Engineer: The target is the phage tail assembly chaperone-like domain-containing protein.

Target sequence: MARPTQDDFAVFTTRPKISTRDNDESSPTFGQRVVRDFTDAEWDDAKASAQYEIDNWDEAQLGRIRGERDYLLQQSDWAINNDSPLSSADQASVTTWRQELRDLPTSEADVADIVIPACPVSGVVDR

Starting minibinder: DVIRYGDITIYREGDRIVIDVGDYRITIEFYRNYVGIVVYDKDGKILEHVAMEREEFEELVRRR

Backbone model:
Amino acid sequence: MARPTQDDFAVFTTRPKISTRDNDESSPTFGQRVVRDFTDAEWDDAKASAQYEIDNWDEAQLGRIRGERDYLLQQSDWAINNDSPLSSADQASVTTWRQELRDLPTSEADVADIVIPACPVSGVVDR
Amino acid sequence: DVIRYGDITIYREGDRIVIDVGDYRITIEFYRNYVGIVVYDKDGKILEHVAMEREEFEELVRRR
Repeated sequence: MARPTQDDFAVFTTRPKISTRDNDESSPTFGQRVVRDFTDAEWDDAKASAQYEIDNWDEAQLGRIRGERDYLLQQSDWAINNDSPLSSADQASVTTWRQELRDLPTSEADVADIVIPACPVSGVVDR
Repeated sequence: DVIRYGDITIYREGDRIVIDVGDYRITIEFYRNYVGIVVYDKDGKILEHVAMEREEFEELVRRR
């Protein structure tokens, strides 16, 4: 997954228009959808929000990777349990894959280059 | 993951949703208080850049 830059967000180059339903009962357009340009303050706020996403992407991505790793390990616990219905060969494959998940280089690699390996045995996890 | 439905392709690019329809590209961008929708032509020029309040977008998504 690629790290975002300002080029990925239209807000840095182009003022948005905002579409809202007019909820002011005294307005001549009450109940209608109205469209107007963002104010300068709204535009600055949107740019700041987009910049925050860019600035914090590595930490957020690392959290997503760790969360997915932990989920896949938890969801596959049954496959290597004492009562597993899997063949010995399939259990070995799942065990190897689970170790690859544990060995993901989350502290050594560029976070954008980390790839979560797919489980080699069908039906062990939902993805 | 990529969703394909006719000439429509939907996928995630970073924290954005990208919808390719024919020669057009539509992106959905998420900000704290807004959801921005951008329409690009075949040359990558912005045709539309419209936002709605995030709360309104979420209500639309949940509605059946």

Analyst: Everything said here about structures and binding is computed, not measured.

Engineer: What happens with E29M and E53M, both in binder strands?

Analyst: This candidate is predicted to bind worse than the starting design. Binder Glu29 rests against target Phe9 and hydrogen bonds to the backbone of target Ala10. Methionine keeps only the Phe9 contact. Binder Met53 reaches target Ile18, where the glutamate only grazed Thr20. The lost hydrogen bond may be the cost, but the changes aren't separated.

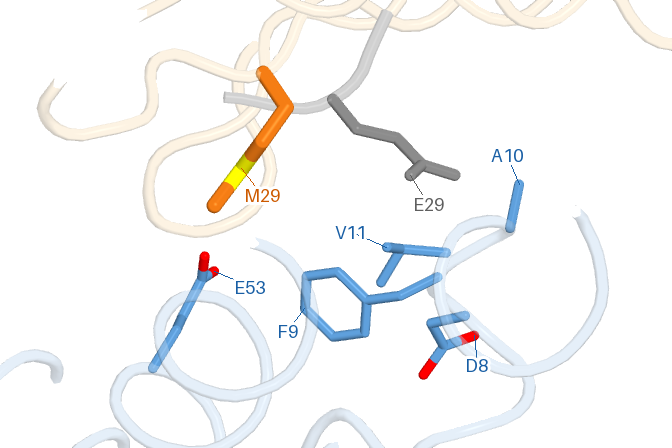
E29M near target Phe9 and Ala10, with the old side chain gray, the new one orange and target residues blue. The close-ups each come from a single predicted structure, whose polar contacts are dashed; the text goes by what most predictions agree on, which may be fewer bonds.

Engineer: Back on the starting design, how about D15R in a loop and V38I in a strand?

Analyst: The pair is predicted to be neutral. Binder Asp15 forms a salt bridge with target Arg64 but lies near the like-charged target Glu53. Arginine pairs with that glutamate instead, so one salt bridge may simply replace another. Binder Ile38 touches target Ala10 as valine did.

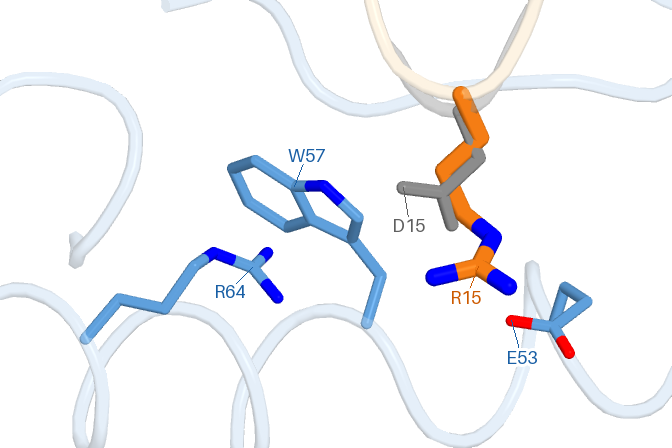
D15R with target Glu53, Trp57 and Arg64.

Engineer: And Y34V in a strand, with E56R in the helix?

Analyst: The score is about level, so the start remains the current lead. Binder Tyr34 covers target Ile18 and Phe38, while valine reaches only Phe38. Binder Arg56 replaces a salt bridge to target Arg33 with contact between like charges. New hydrogen bonds elsewhere, including binder Glu53 to target Thr20, may compensate.

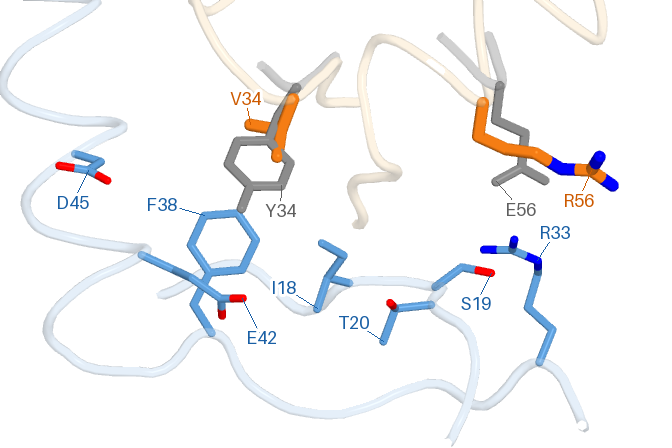
Y34V and E56R with target Ile18, Thr20, Arg33 and Phe38.

Engineer: What about E56Q with the strand change Y40L?

Analyst: The predicted effect is negative. Binder Tyr40 only brushed target Ala10, and glutamine lacks the charge that paired binder Glu56 with target Arg33. Yet arginine was tolerated at 56, so the lost salt bridge is an incomplete explanation. The binder can't be placed reliably, which leaves the cause open.

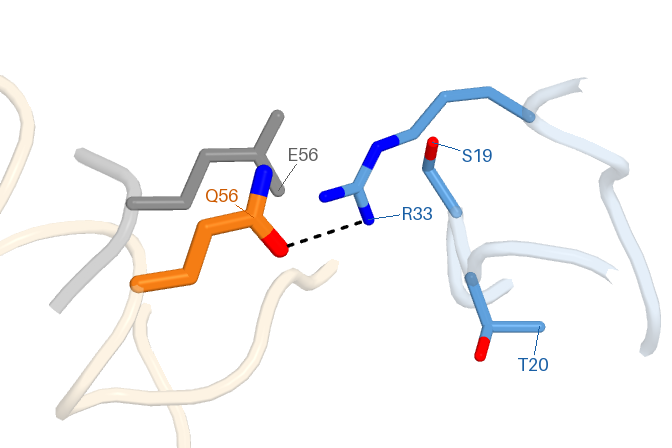
E56Q with target Ser19, Thr20 and Arg33.

Engineer: Suppose E29R is paired with V38I?

Analyst: That is inferior by the score, and its position on the target is uncertain. Binder Ile38 was tolerated earlier, so suspicion falls on Arg29. It is longer than glutamate and cannot accept a hydrogen bond from the backbone of target Ala10.

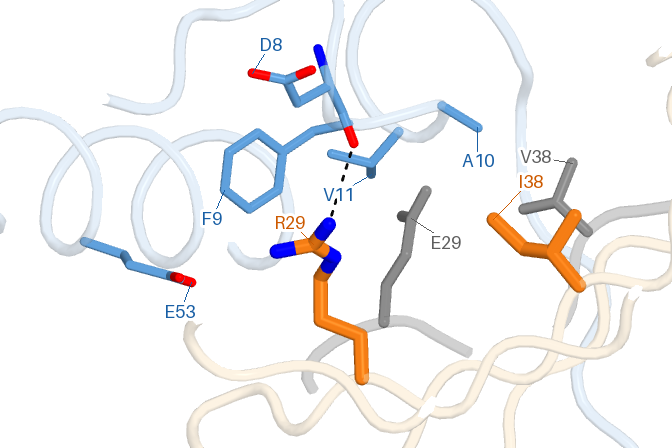
E29R and V38I with target Asp8, Phe9, Ala10 and Val11.

Engineer: How does E29Q fare alongside the loop change R32L?

Analyst: Predicted binding is essentially unchanged. Binder Gln29 stays against target Phe9 and hydrogen bonds to the backbone of Asp8 instead of Ala10, while binder Arg16 loses its own bond to that backbone. Binder Leu32 keeps the hydrogen bond to target Ser49, plausibly because it comes from the binder's main chain.

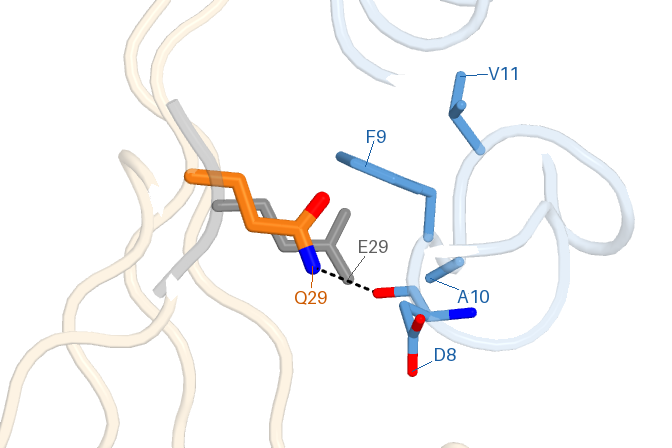
E29Q with target Asp8, Phe9, Ala10 and Val11.

Engineer: What if V38I comes with A51T, in the neighboring strand?

Analyst: The combination is predicted to be deleterious, with no dependable placement of the binder. In the current lead, binder Ala51 makes backbone hydrogen bonds with target Lys17 and Ser19, pairing strand to strand, and its methyl meets Phe38. Since Ile38 was tolerated before, I suspect the branched, polar threonine suits that spot poorly.

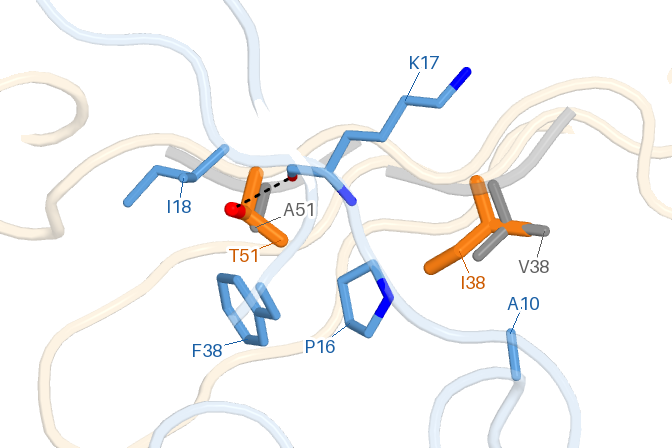
A51T and V38I with target Ala10, Pro16, Lys17, Ile18 and Phe38.

Engineer: What do the strand changes R16H and Y31N do?

Analyst: They give a candidate predicted to bind worse. Binder Arg16 had a salt bridge and hydrogen bond with target Asp8, and binder Tyr31 lay across target Val11, Ser49 and Ala50. Histidine is shorter and mostly uncharged, and asparagine offers little nonpolar surface. Either could matter, and the modelled complex is too uncertain to tell.

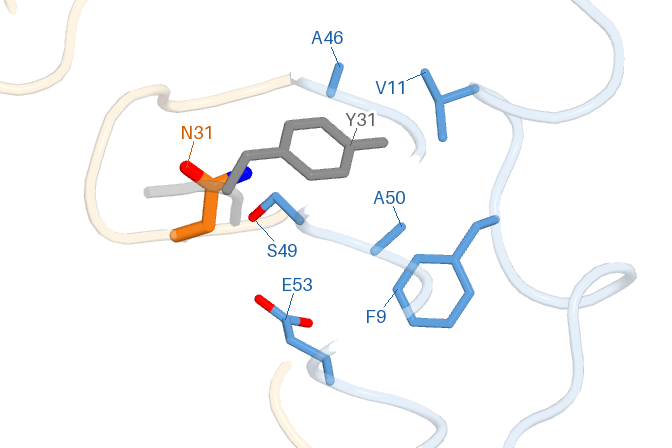
Y31N with target Val11, Ala46, Ser49 and Ala50.

Engineer: And R32Q together with A51S?

Analyst: By the score it is inferior, and no trustworthy binding arrangement emerges. Binder position 32 accepted leucine, which points tentatively to Ser51. Serine puts a hydroxyl beside target Phe38, where burying a polar group could be costly.

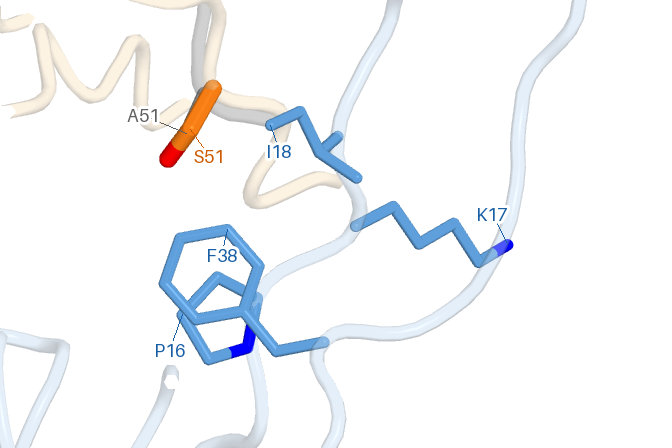
A51S with target Pro16, Lys17, Ile18 and Phe38.

Engineer: How about G14Y in a loop and H49L in a strand?

Analyst: This candidate is predicted to bind better and becomes the current lead. Binder Gly14 hardly reached target Met1, whereas tyrosine lies along target Ala2, Arg3, Pro4 and Asp8. Binder Leu49 gives up histidine's hydrogen bond to the backbone of target Thr14, but keeps the backbone pairing with Lys17 and the contacts with Ala10, Val11, Thr14 and Pro16. That largely nonpolar patch plausibly suits leucine, though either change could supply the gain.

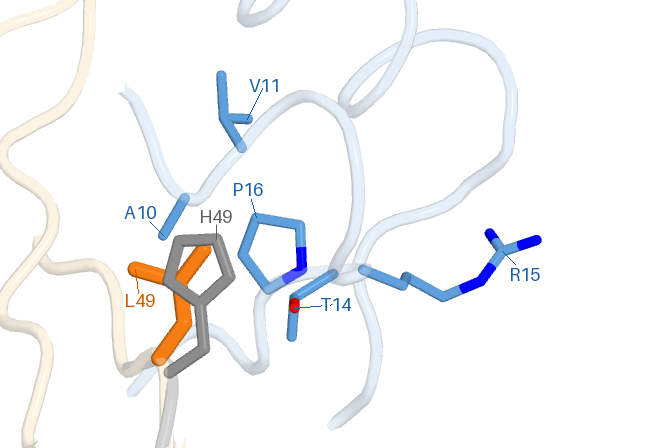
H49L with target Ala10, Val11, Thr14 and Pro16.

Engineer: From that lead, what about Y14G and D15Y, which move the tyrosine along the loop?

Analyst: The predicted effect is positive, making this the current lead, with Tyr15 and Leu49 carried forward. Restoring binder Gly14 gives up the old ring's contacts. Binder Tyr15, however, meets target Met1, Pro4, Asp8 and Phe9 and hydrogen bonds to target Glu53, where aspartate had put a like charge. The ring probably serves the nonpolar surface while the hydroxyl serves the acid. Binder Glu29 also gains a hydrogen bond to the backbone of target Val11.

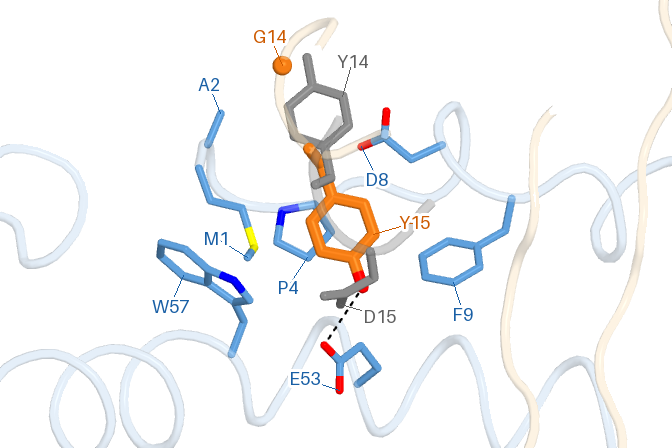
D15Y and Y14G with target Met1, Pro4, Asp8, Phe9 and Glu53, the old binder laid onto the new pose.

Engineer: What happens with L49F and A51H in the same strand?

Analyst: The candidate is predicted to bind far worse than the current lead. Binder Phe49 touches the same target residues as leucine, His51 trades target Ile18 for Pro16, and the backbone pairing survives. Elsewhere, binder Glu29 loses its bond to target Val11 and binder Tyr31 leaves target Ala46. The larger rings may shift the binder, but the contacts don't explain so large a drop.

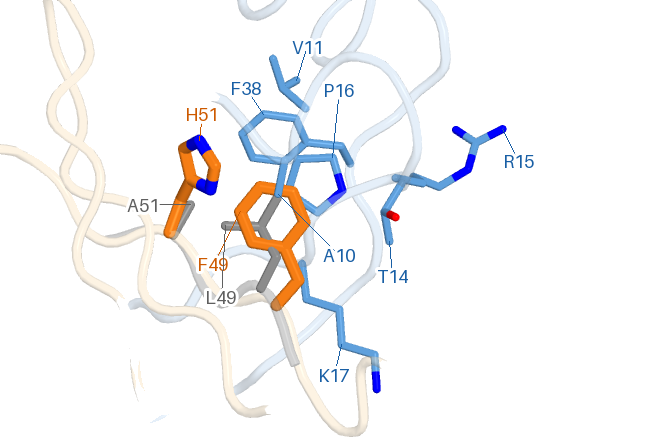
L49F and A51H with target Val11, Thr14, Pro16, Lys17 and Phe38.

Engineer: And Y15D with A51V?

Analyst: These are predicted to be deleterious. Binder Asp15 surrenders the tyrosine's contacts and again sets a negative charge near target Glu53. Binder Val51 keeps the strand pairing and adds target Pro16 to Ile18 and Phe38. Losing the tyrosine could account for the result, so valine's own effect is unclear.

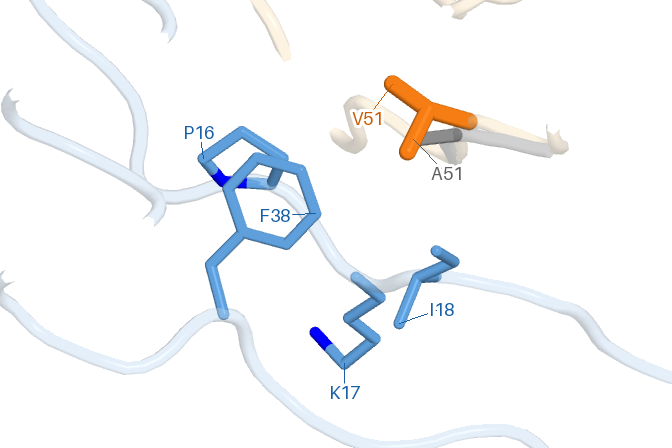
A51V with target Pro16, Lys17, Ile18 and Phe38.

Engineer: How about Y34H with R63E, near the binder's C-terminus?

Analyst: The predicted effect is neutral, and the current lead stays. Binder His34 keeps target Phe38 but lets go of Ile18, as valine did, suggesting that this contact is dispensable. Neither residue at binder position 63 has a lasting target contact.

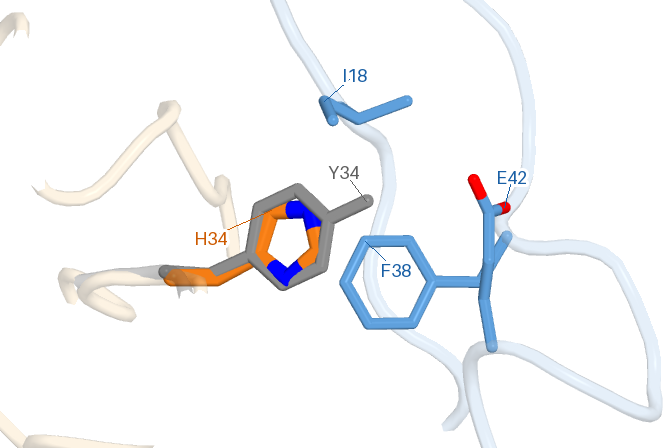
Y34H with target Ile18, Phe38 and Glu42.

Engineer: What about the loop changes D23N and R32K?

Analyst: Together they are inferior by the score. In the current lead, binder Arg32 forms a salt bridge with target Asp45 and rests against Ser49. Lysine retains only the main-chain hydrogen bond to Ser49, and binder Tyr15 loses its bond to target Glu53. Binder position 23 stays off the interface, so arginine's reach may be what is missed. Leucine was tolerated at 32, but in a design without that salt bridge.

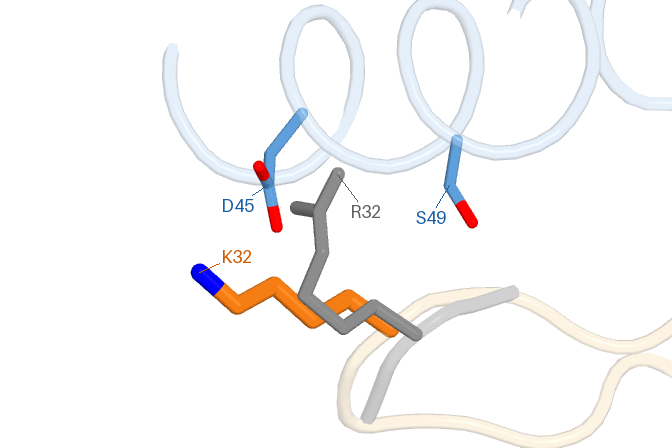
R32K with target Asp45 and Ser49.

Engineer: What does L49A do, along with M52L in the same strand?

Analyst: The predicted effect is negative. Binder Ala49 keeps the backbone pairing with target Lys17 but loses leucine's contacts with Ala10, Val11, Thr14 and Pro16. Binder Leu52 settles against target Ser19, which methionine only skimmed, and binder Glu29 loses contacts around target Phe9 to Val11. Alanine is probably too small for the patch.

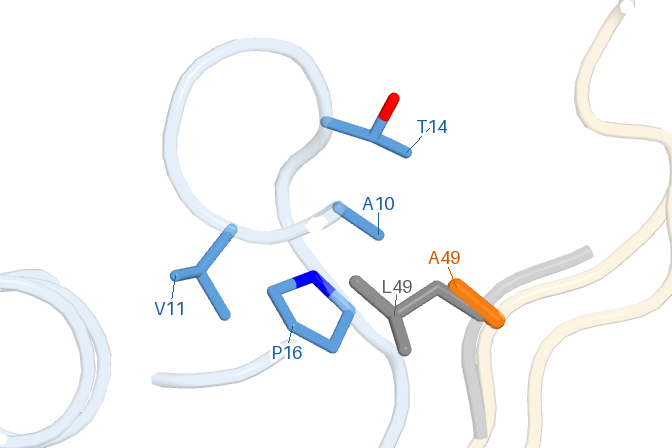
L49A with target Ala10, Val11, Thr14 and Pro16.

Engineer: And L49Y with that same M52L?

Analyst: It is also predicted to bind worse than the current lead. Binder Tyr49 covers the patch and adds a hydrogen bond to the backbone of target Val11, but binder Tyr15 loses its bond to target Glu53 and binder Arg16 leaves target Asp8. As with phenylalanine, a bulky ring may disturb other contacts. Binder Leu52 again meets target Ser19 and could contribute to both declines.

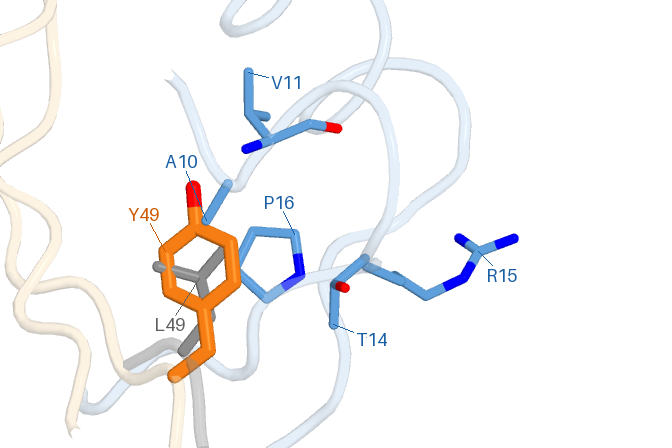
L49Y with target Ala10, Val11, Thr14 and Pro16.

Engineer: How do the adjacent strand changes F30I and Y31F fare?

Analyst: They are predicted to be strongly deleterious. Binder Phe30 had only a marginal contact with target Phe9, and isoleucine has no persistent one. Binder Phe31 keeps target Val11 and Ala46 and adds Pro16 and Phe38, while binder Tyr15 loses its bond to target Glu53 and binder Arg16 leaves target Asp8. The ring may settle differently without its hydroxyl, or Ile30 may alter the fold. The contacts don't explain the size of the loss.

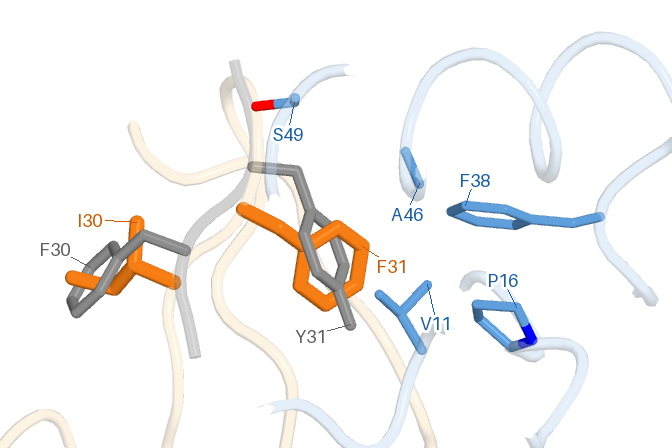
Y31F and F30I with target Val11, Pro16, Phe38 and Ala46.

Engineer: What about E29K with the loop change I46M?

Analyst: That candidate is far inferior by the score and can't be docked with confidence. In the current lead, binder Glu29 hydrogen bonds to the backbone of target Ala10 and Val11, and binder Ile46 touches target Ala10 and Thr14. Lysine, like arginine, cannot accept those bonds, though Met46 may share the blame.

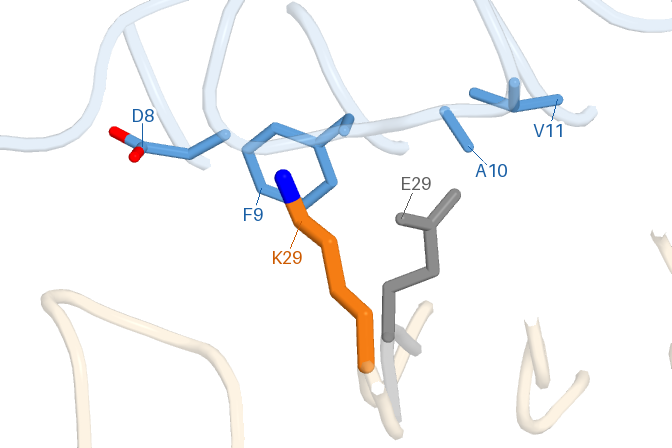
E29K with target Asp8, Phe9, Ala10 and Val11, the variant laid onto the earlier design's pose.

Engineer: Which design comes out best overall?

Analyst: The one carrying D15Y and H49L. It is predicted to bind far better than the start, with a confidently modelled interface.

Final sequence: DVIRYGDITIYREGYRIVIDVGDYRITIEFYRNYVGIVVYDKDGKILELVAMEREEFEELVRRR

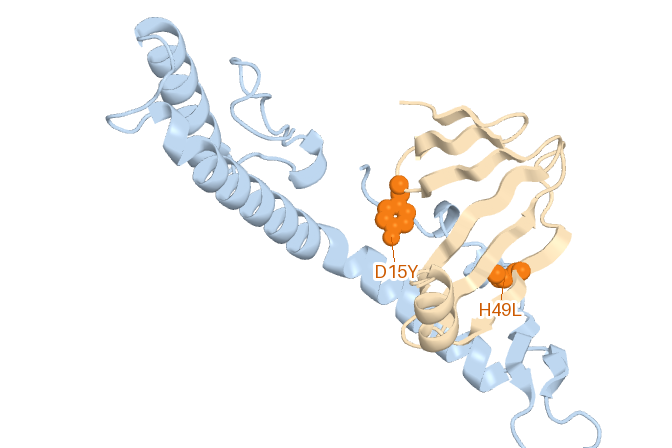
The final complex, with the target pale blue, the binder pale orange and side chains that differ from the start as orange spheres.

Engineer: So what does this target want from a binder?

Analyst: The predictions favor a strand that pairs with target Lys17 and Ser19 through binder positions 49 and 51. They favor a medium-sized aliphatic residue, leucine, at 49 against target Ala10, Val11, Thr14 and Pro16, and alanine at 51 beside target Ile18 and Phe38.

They also favor tyrosine at binder position 15, spanning the target's N-terminal residues and Glu53, and a hydrogen-bond acceptor at 29, glutamate or perhaps glutamine, facing the target backbone. Binder Tyr31 against target Val11 and Ala46, and binder Arg32 paired with target Asp45, look worth keeping. Binder position 34 appears more forgiving.

Because the changes came in pairs, the cautions are inferences. In the binder, the predictions argue against aspartate at 15, a positive charge at 29, alanine or a large aromatic ring at 49, and bulkier or polar side chains at 51.